# A minibinder against a Geobacillus Asp23 family protein

The target was an Asp23 family protein from Geobacillus, possibly a single domain of it. Its binding site comprised the edge of a β-sheet, a neighbouring helix and loops, including one near the C-terminus.

Target sequence: MNTFRYRKRSAVEATLLTIVMMCVRGQTEVALDDCEVFITVAQGGRCRVTVKMSIRYGAPVMEVCRQLQQHIAEEIAAMTPYVAEAVDIVVKRLVMPEKNA

Starting minibinder, 93 residues: MSEENYKIYFIDENGEEVELDLKSDENHFNAHAEEKEDYILLTVSFLFKDKNGRIKGLIKIIEVPKEKKEKLKEIIEEAKEELLKKYEEIMKQ

The two are predicted to dock like this:
């Protein structure tokens, strides 16, 4: 039986994840249930963020992604001593809008 | 802070990340199959750049009977052809 090991998040990674998820939750065109966030912390107060997410059908894909990228970068810089050197978005698929979202 | 330093990708039909680039006119497909209790929910997504230079999407959702699971690739290809025809109609207008 192969058990996958997970790494516990540092306090820094946990804080950054919280900020990123706050930004993602604020974006109504993103499907939250399949969203994945990956964070790498580097020396010198630098980090890299990747968000893998689905976008609701009919949304302006590039505009949604660019607004989210900018929002994440701004909030990290405002709330922590870190600067995001990368905030990359991977669009997984399109999904239908939810009626009660 | 520069938006040009940050990348946007789409997961294509091969599961590979392809960069979405407003300078390119390349179209992109993917297909997602989710097994439900009585059928397979197939979603085929198509991204393209419209006449205004914006990335837009077309989608086709198909409920595939489980007994037709071995024909799933054929069904996906038919859906892709249908979405391409819709795209061509949009781009001719």
């Amino acid at each position: 039986m192969n058990t996958f090991r997970y790494r516990k998040r540092s306090a820094v990674e946990a804080t950054l994840l919280t900020i990123v998820m706050m930004c993602v939750r604020g974006q109504t065109e993103v499907a939250l249930d399949d969203c994945e966030v990956f964070i790498t912390v580097a020396q010198g107060g630098r980090c890299r963020v990747t968000v893998k997410m689905s976008i609701r059908y009919g949304a302006p894909v590039m505009e949604v992604c660019r607004q989210l990228q900018q929002h994440i970068a701004e909030e990290i810089a405002a709330m922590t001593p870190y600067v995001a050197e990368a905030v990359d978005i991977v669009v997984k698929r399109l999904v239908m809008p939810e009626k009660n979202a | 802070m520069s938006e040009e330093n940050y990348k946007i990708y789409f997961i294509d039909e091969n599961g590979e990340e392809v960069e979405l680039d407003l300078k390119s006119d390349e179209n992109h497909f993917n297909a997602h199959a989710e097994e439900k209790e009585d059928y397979i929910l197939l979603t085929v997504s198509f991204l393209f750049k419209d006449k205004n230079g914006r990335i837009k999407g077309l989608i086709k959702i198909i409920e595939v009977p489980k007994e037709k699971k071995e024909k799933l690739k054929e069904i996906i290809e038919e859906a892709k052809e249908e979405l391409l025809k819709k795209y061509e109609e949009i781009m001719k207008q």

Every structure here was predicted, and every statement about binding rests on computed assessments of those structures, not on measurements.

In the starting model, the binder's first strand paired with the backbone of target I89 and V91. Its N-terminal loop lay along the target helix, while its fourth and fifth strands met the target loop around L94. Each step made replacements in the working design, meaning the best design up to that point.

## The fifth strand and the paired first strand

Step 1. When introduced into the starting binder, L58R greatly impaired predicted binding. Binder L58, on the fifth strand, had only grazed target Y57 and L94, yet with arginine there the binder could not be placed reliably. Such slight contacts do not explain the loss, although a long, charged side chain may have been ill suited to these nonpolar surroundings.

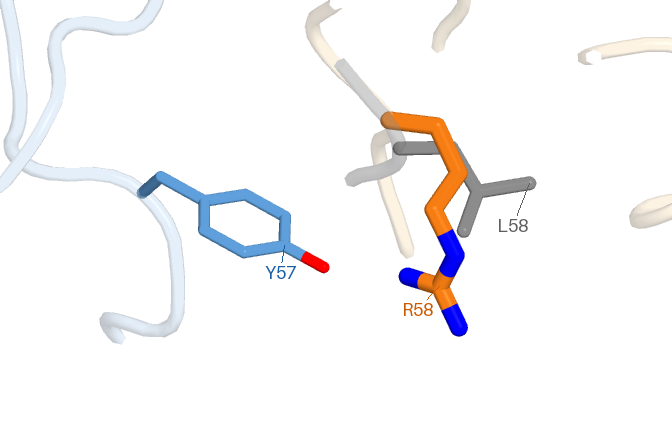
L58R laid onto the earlier design's pose near target Y57, with the old side chain in gray, the new one in orange and the target in blue. Only one of the repeated predictions is pictured each time, with dashes for its possible hydrogen bonds; only those that persist from model to model count as bonds in the text.

Step 2. The I8V/Y9D mutant was expected to bind far less avidly than the working design, still the starting sequence. On the first strand, binder I8 had rested against target helix residues M62, C65, R66 and Q69. Binder Y9 had covered target D88 and V90 while forming backbone hydrogen bonds with I89 and V91. The mutant gave no dependable complex. Exchanging an aromatic ring for a negative charge near target D88 was a plausible cause, but this step did not separate the replacements.

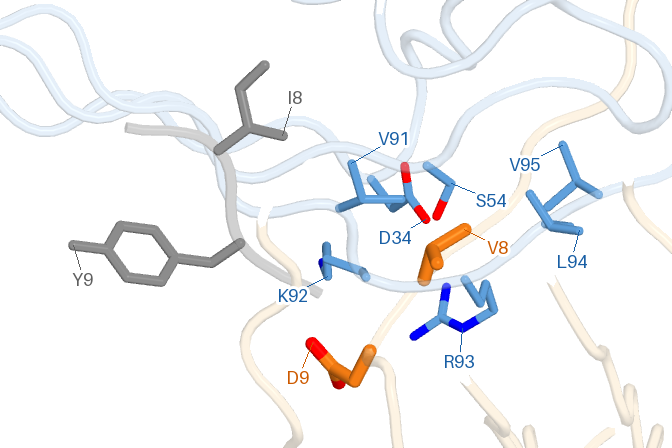
I8V/Y9D overlaid on the earlier pose, with target D34, S54 and V91 through V95.

Step 3. The predicted outcome of F10M/I11N for target engagement was a large loss. Further along the first strand, binder F10 had touched target V91, while binder I11 lay against target V90 and K92 and paired with the V91 backbone. The variant's position was uncertain. Asparagine is polar and favors strands less than isoleucine does, which may have loosened the pairing, though losing the phenyl ring could also have mattered.

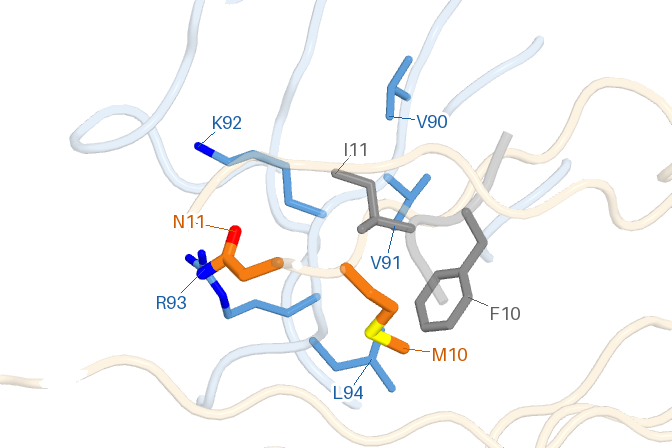
F10M/I11N overlaid on the earlier pose, with target V90 through L94.

## The sheet face around target L94

Step 4. Incorporating L47I/I59V was predicted to reduce affinity sharply. On the binder's fourth strand, I47 still touched target L94, as leucine had. On the fifth, I59 had reached target Y57, L94 and M96, whereas the shorter valine reached only Y57.

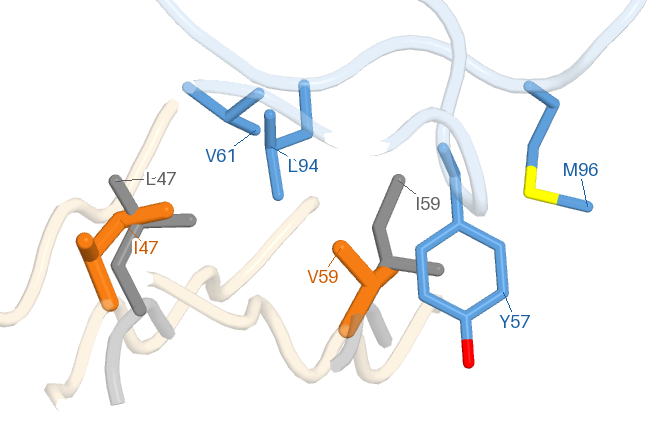
L47I/I59V with target Y57, V61, L94 and M96.

Step 5. Introduced alone, I59V impaired modelled binding. Valine again kept target Y57 but lost L94 and M96, suggesting that this hydrophobic patch needed a longer side chain. The loss was milder than in step 4, so L47I appeared to carry its own cost, at least alongside V59, perhaps because isoleucine branches closer to the backbone. The starting sequence remained the working design.

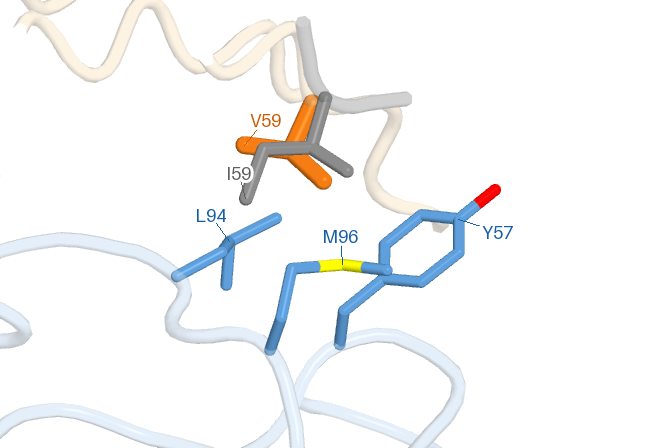
I59V with target Y57, L94 and M96.

## The N-terminal loop and the fifth strand

Step 6. The Y6L mutant was expected to bind much less avidly than the working design. Binder Y6, in the loop before the first strand, had nestled among target Q69, A73, A86 and V87. It also hydrogen-bonded to the backbone of target A84 and, through its own backbone, to target R66. No convincing bound arrangement emerged with leucine, which probably could replace neither the broad ring nor its hydroxyl.

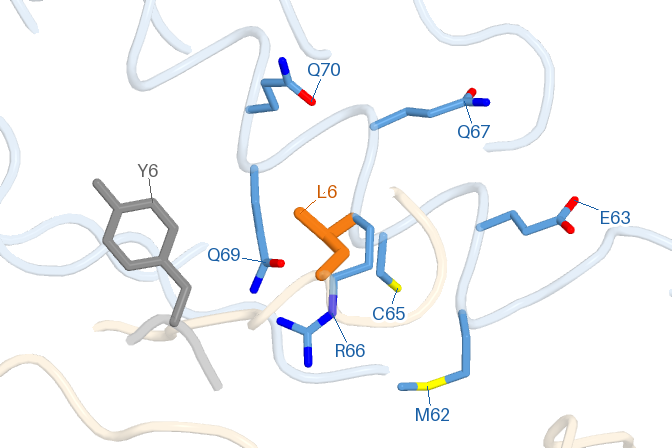
Y6L overlaid on the earlier pose, with target helix residues including R66, Q69 and Q70.

Step 7. For E4R/I59L, the computed outcome was an improvement in target engagement, and this became the working design. Binder L59 kept the contacts with target Y57, L94 and M96 and added V95. In the binder's loop, E4 had made no lasting contact, and R4 only brushed target A73, V83 and A84. Leucine branches further out than isoleucine and may have fitted the target loop better, but neither replacement was tested alone.

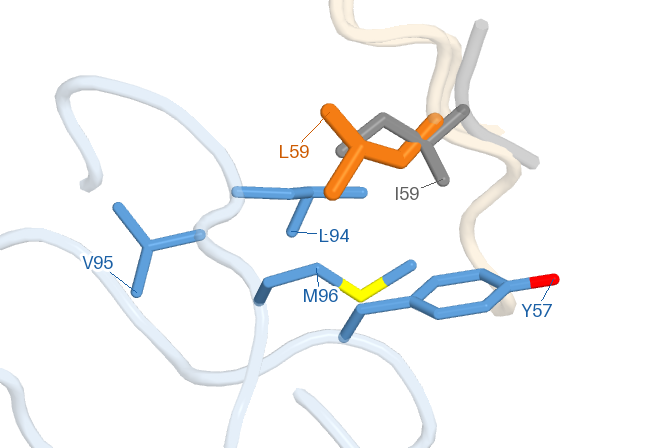
I59L with target Y57, L94, V95 and M96.

## The first and fourth strands

Step 8. Incorporating I8P was predicted to cut affinity severely. Binder I8 had faced target M62, C65, R66 and Q69 from within the paired strand, and the proline variant found no reliable placement. Proline lacks an amide hydrogen and restricts the backbone, so it probably distorted the strand as well as changing the packing against the helix.

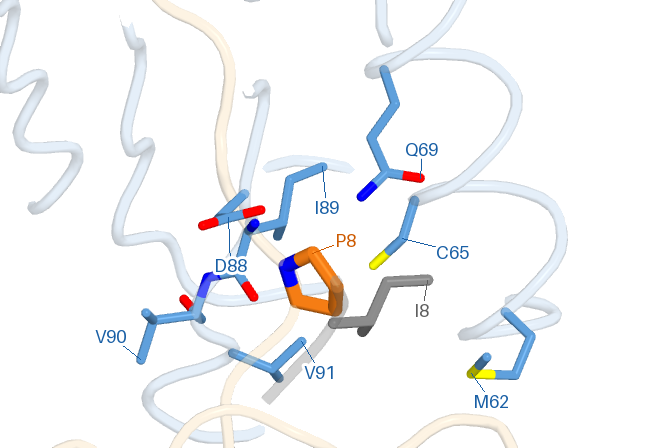
I8P overlaid on the earlier pose, with target M62, C65, Q69 and D88 through V91.

Step 9. When introduced together, K7R/I11L impaired predicted binding. Binder R7 preserved lysine's backbone hydrogen bonds to target Q69, D88 and I89. Binder L11 still paired with target V91 but lost isoleucine's packing against V90 and K92. This suggested that a β-branched side chain suited position 11, without excluding a cost from K7R.

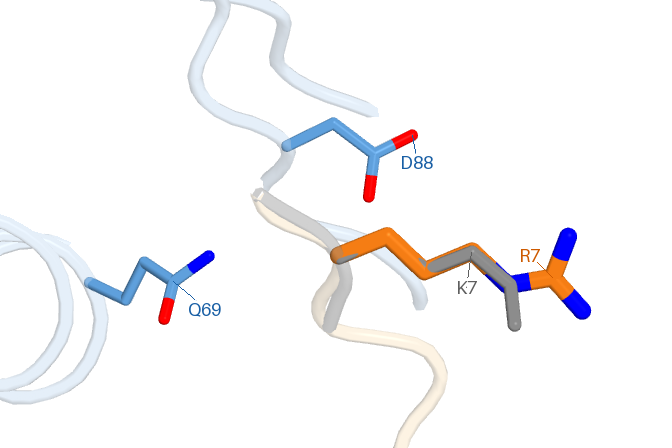
K7R with target Q69 and D88.

Step 10. The L47D mutant was expected to bind far more weakly than the working design. Binder L47 had leaned on target L94, and with aspartate the complex could not be modelled with confidence. Holding a carboxylate against a leucine would mean shedding water with little compensation, a likely reason for the loss.

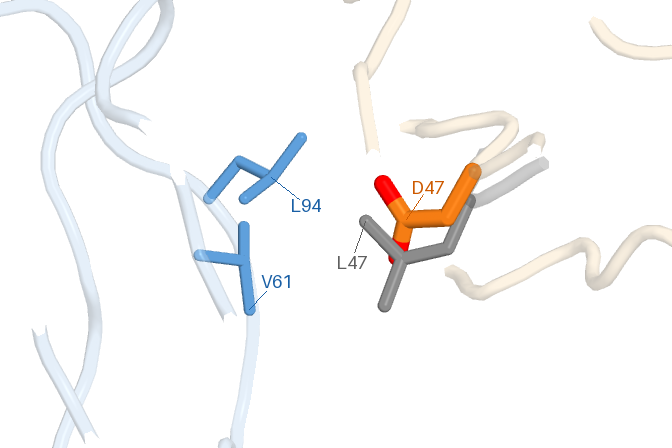
L47D overlaid on the earlier pose, with target V61 and L94.

## The N-terminal loop and the first two strands

Step 11. The modelled outcome of N5Y was a large loss of target engagement. Binder N5, in the N-terminal loop, had made only glancing contact with target D88, yet the tyrosine variant had no well-defined binding mode. The contacts did not account for this result.

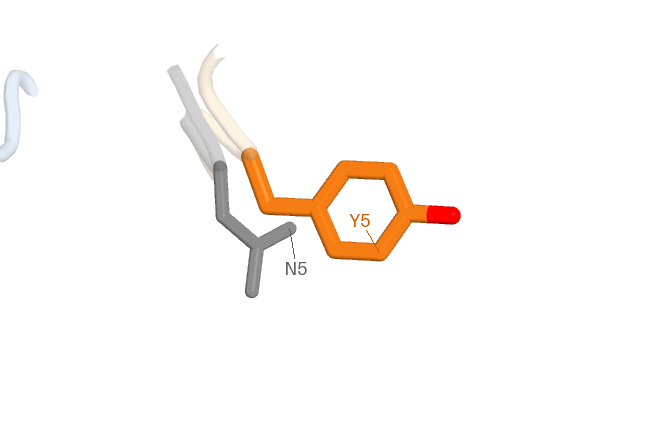
N5Y, with no target residue near enough to be drawn.

Step 12. Incorporating K7Y/E17L was predicted to reduce affinity greatly. Binder K7 had bonded through its backbone to target Q69, D88 and I89. Binder E17, on the second strand, had formed a salt bridge with target K52 and touched V90. The variant could not be positioned dependably. Leucine cannot form that salt bridge, and tyrosine removed a positive charge near target D88, so either could have contributed.

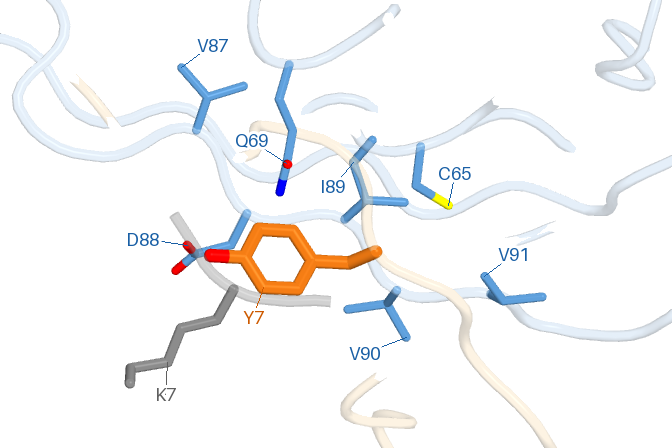
K7Y overlaid on the earlier pose, with target C65, Q69 and V87 through V91.

Step 13. In this binder, Y6L/Y9M strongly impaired computed binding, leaving no credible complex. It removed both the ring beside target Q69, A73, A86 and V87 and the ring over target D88 and V90. Because Y6L alone had already been very damaging, the effect of Y9M remained unknown.

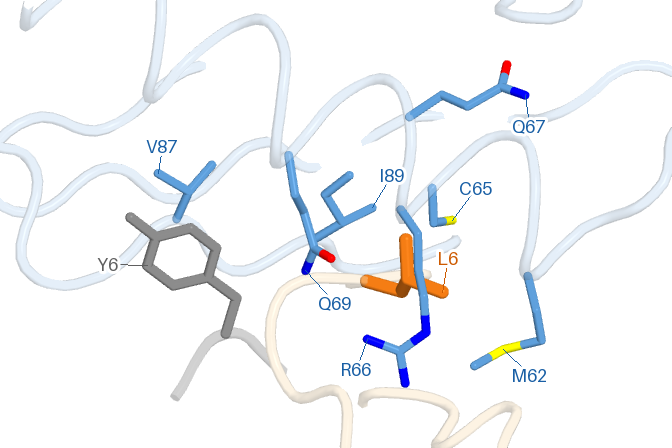
Y6L overlaid on the earlier pose, with target residues including R66, Q69 and V87.

Step 14. The R4L/Y9P mutant was expected to bind far less avidly than the working design, which was still that of step 7. Binder R4 had only skimmed target A73, V83 and A84, whereas binder Y9 paired with target I89 and V91. The mutant's placement was unresolved. Proline cannot donate a backbone hydrogen bond, making Y9P the likelier cause, though it was not isolated.

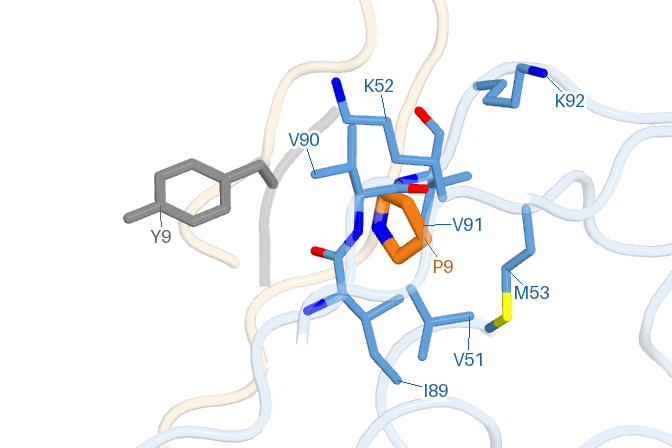
Y9P overlaid on the earlier pose, with target V51 through M53 and I89 through K92.

## The fourth strand and the target loop

Step 15. The predicted outcome of S45T was improved engagement, and it joined E4R/I59L in the working design. Binder S45 had touched target L94 and hydrogen-bonded to its backbone. Threonine kept both interactions and also packed against target R93. Its extra methyl group seemed to add contact without sacrificing the hydroxyl, and its preference for strands may have helped.

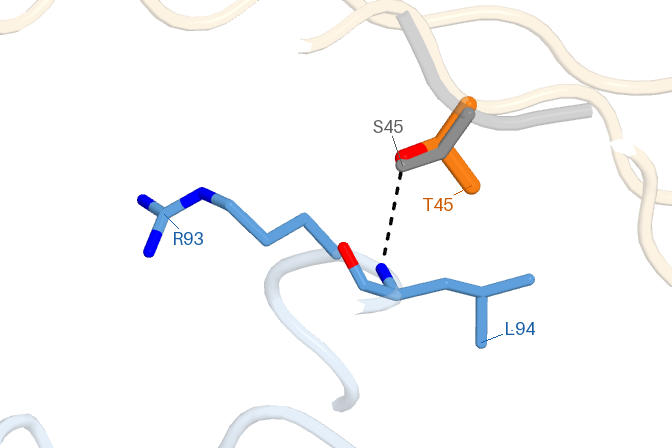
S45T with target R93 and L94.

## The N-terminal segment along the target strand and helix

Step 16. Incorporating N5D/Y9H was predicted to lower affinity steeply. Binder N5 had lightly touched target E85, A86 and D88, while binder Y9 covered target D88 and V90. No trustworthy complex resulted. Aspartate may have been repelled by the acidic target residues, or the smaller, more polar histidine may have covered V90 poorly.

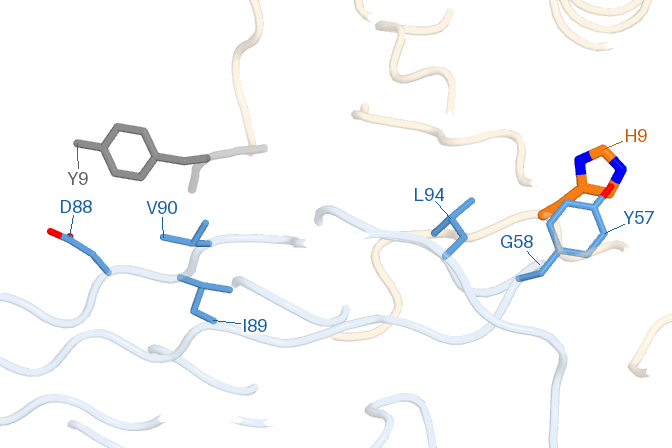
Y9H overlaid on the earlier pose, with target residues including D88, I89 and V90.

Step 17. When introduced into the working design, E3M/I8V improved predicted binding, and both replacements were kept. Binder E3 had only grazed target R66, whereas M3 lay against target Q70. Binder V8 retained target M62 and C65 but gave up R66 and Q69, and binder I55 gained contact with target V61. Methionine's flexible, nonpolar chain may have suited the helix surface, or valine may have let the binder settle differently. Credit could not be divided, but the tolerance of valine here pointed to Y9D as the main problem in step 2.

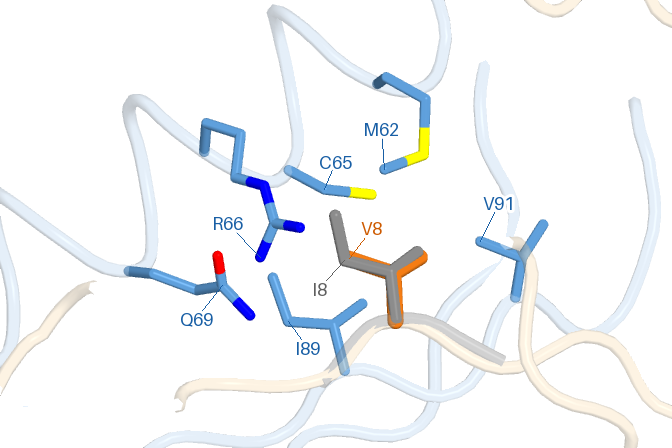
I8V with target M62, C65, R66, Q69, I89 and V91.

## The whole interface

The best design carried E3M/E4R/I8V/S45T/I59L. It was predicted to bind far better than the starting binder, and its interface was modelled with confidence.

Final sequence: MSMRNYKVYFIDENGEEVELDLKSDENHFNAHAEEKEDYILLTVTFLFKDKNGRIKGLLKIIEVPKEKKEKLKEIIEEAKEELLKKYEEIMKQ

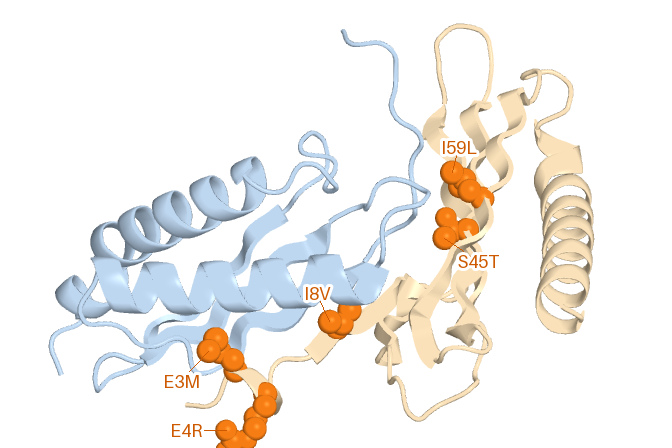
The final complex, with the target in pale blue, the binder in pale orange and side chains that differ from the start as orange spheres.

The predictions favored a binder strand, positions 7 to 11, paired with the backbone of target I89 and V91. In the best design it presented a compact aliphatic residue at 8 to target M62 and C65, tyrosine at 9 to target D88 and V90, phenylalanine at 10 to target V91, and isoleucine at 11 to target V90 and K92. Just before the strand, tyrosine was strongly preferred over leucine at 6, bridging the target's helix and sheet. Binder M3 extended the helix contact, and binder E17 and R54 formed salt bridges with target K52 and E63, although none of these was tested alone.

Against the target loop from R93 to M96, the predictions favored threonine at binder position 45, offering both a hydrogen bond and packing, leucine at 47, and a hydrophobic residue longer than valine at 59, with leucine in the best design.

They disfavored variants with proline in the paired strand, a charged residue in place of binder L47 or L58, or tyrosine at the lightly contacting position 5. Every variant that replaced binder Y9 or I11 also fared worse, though always alongside another replacement.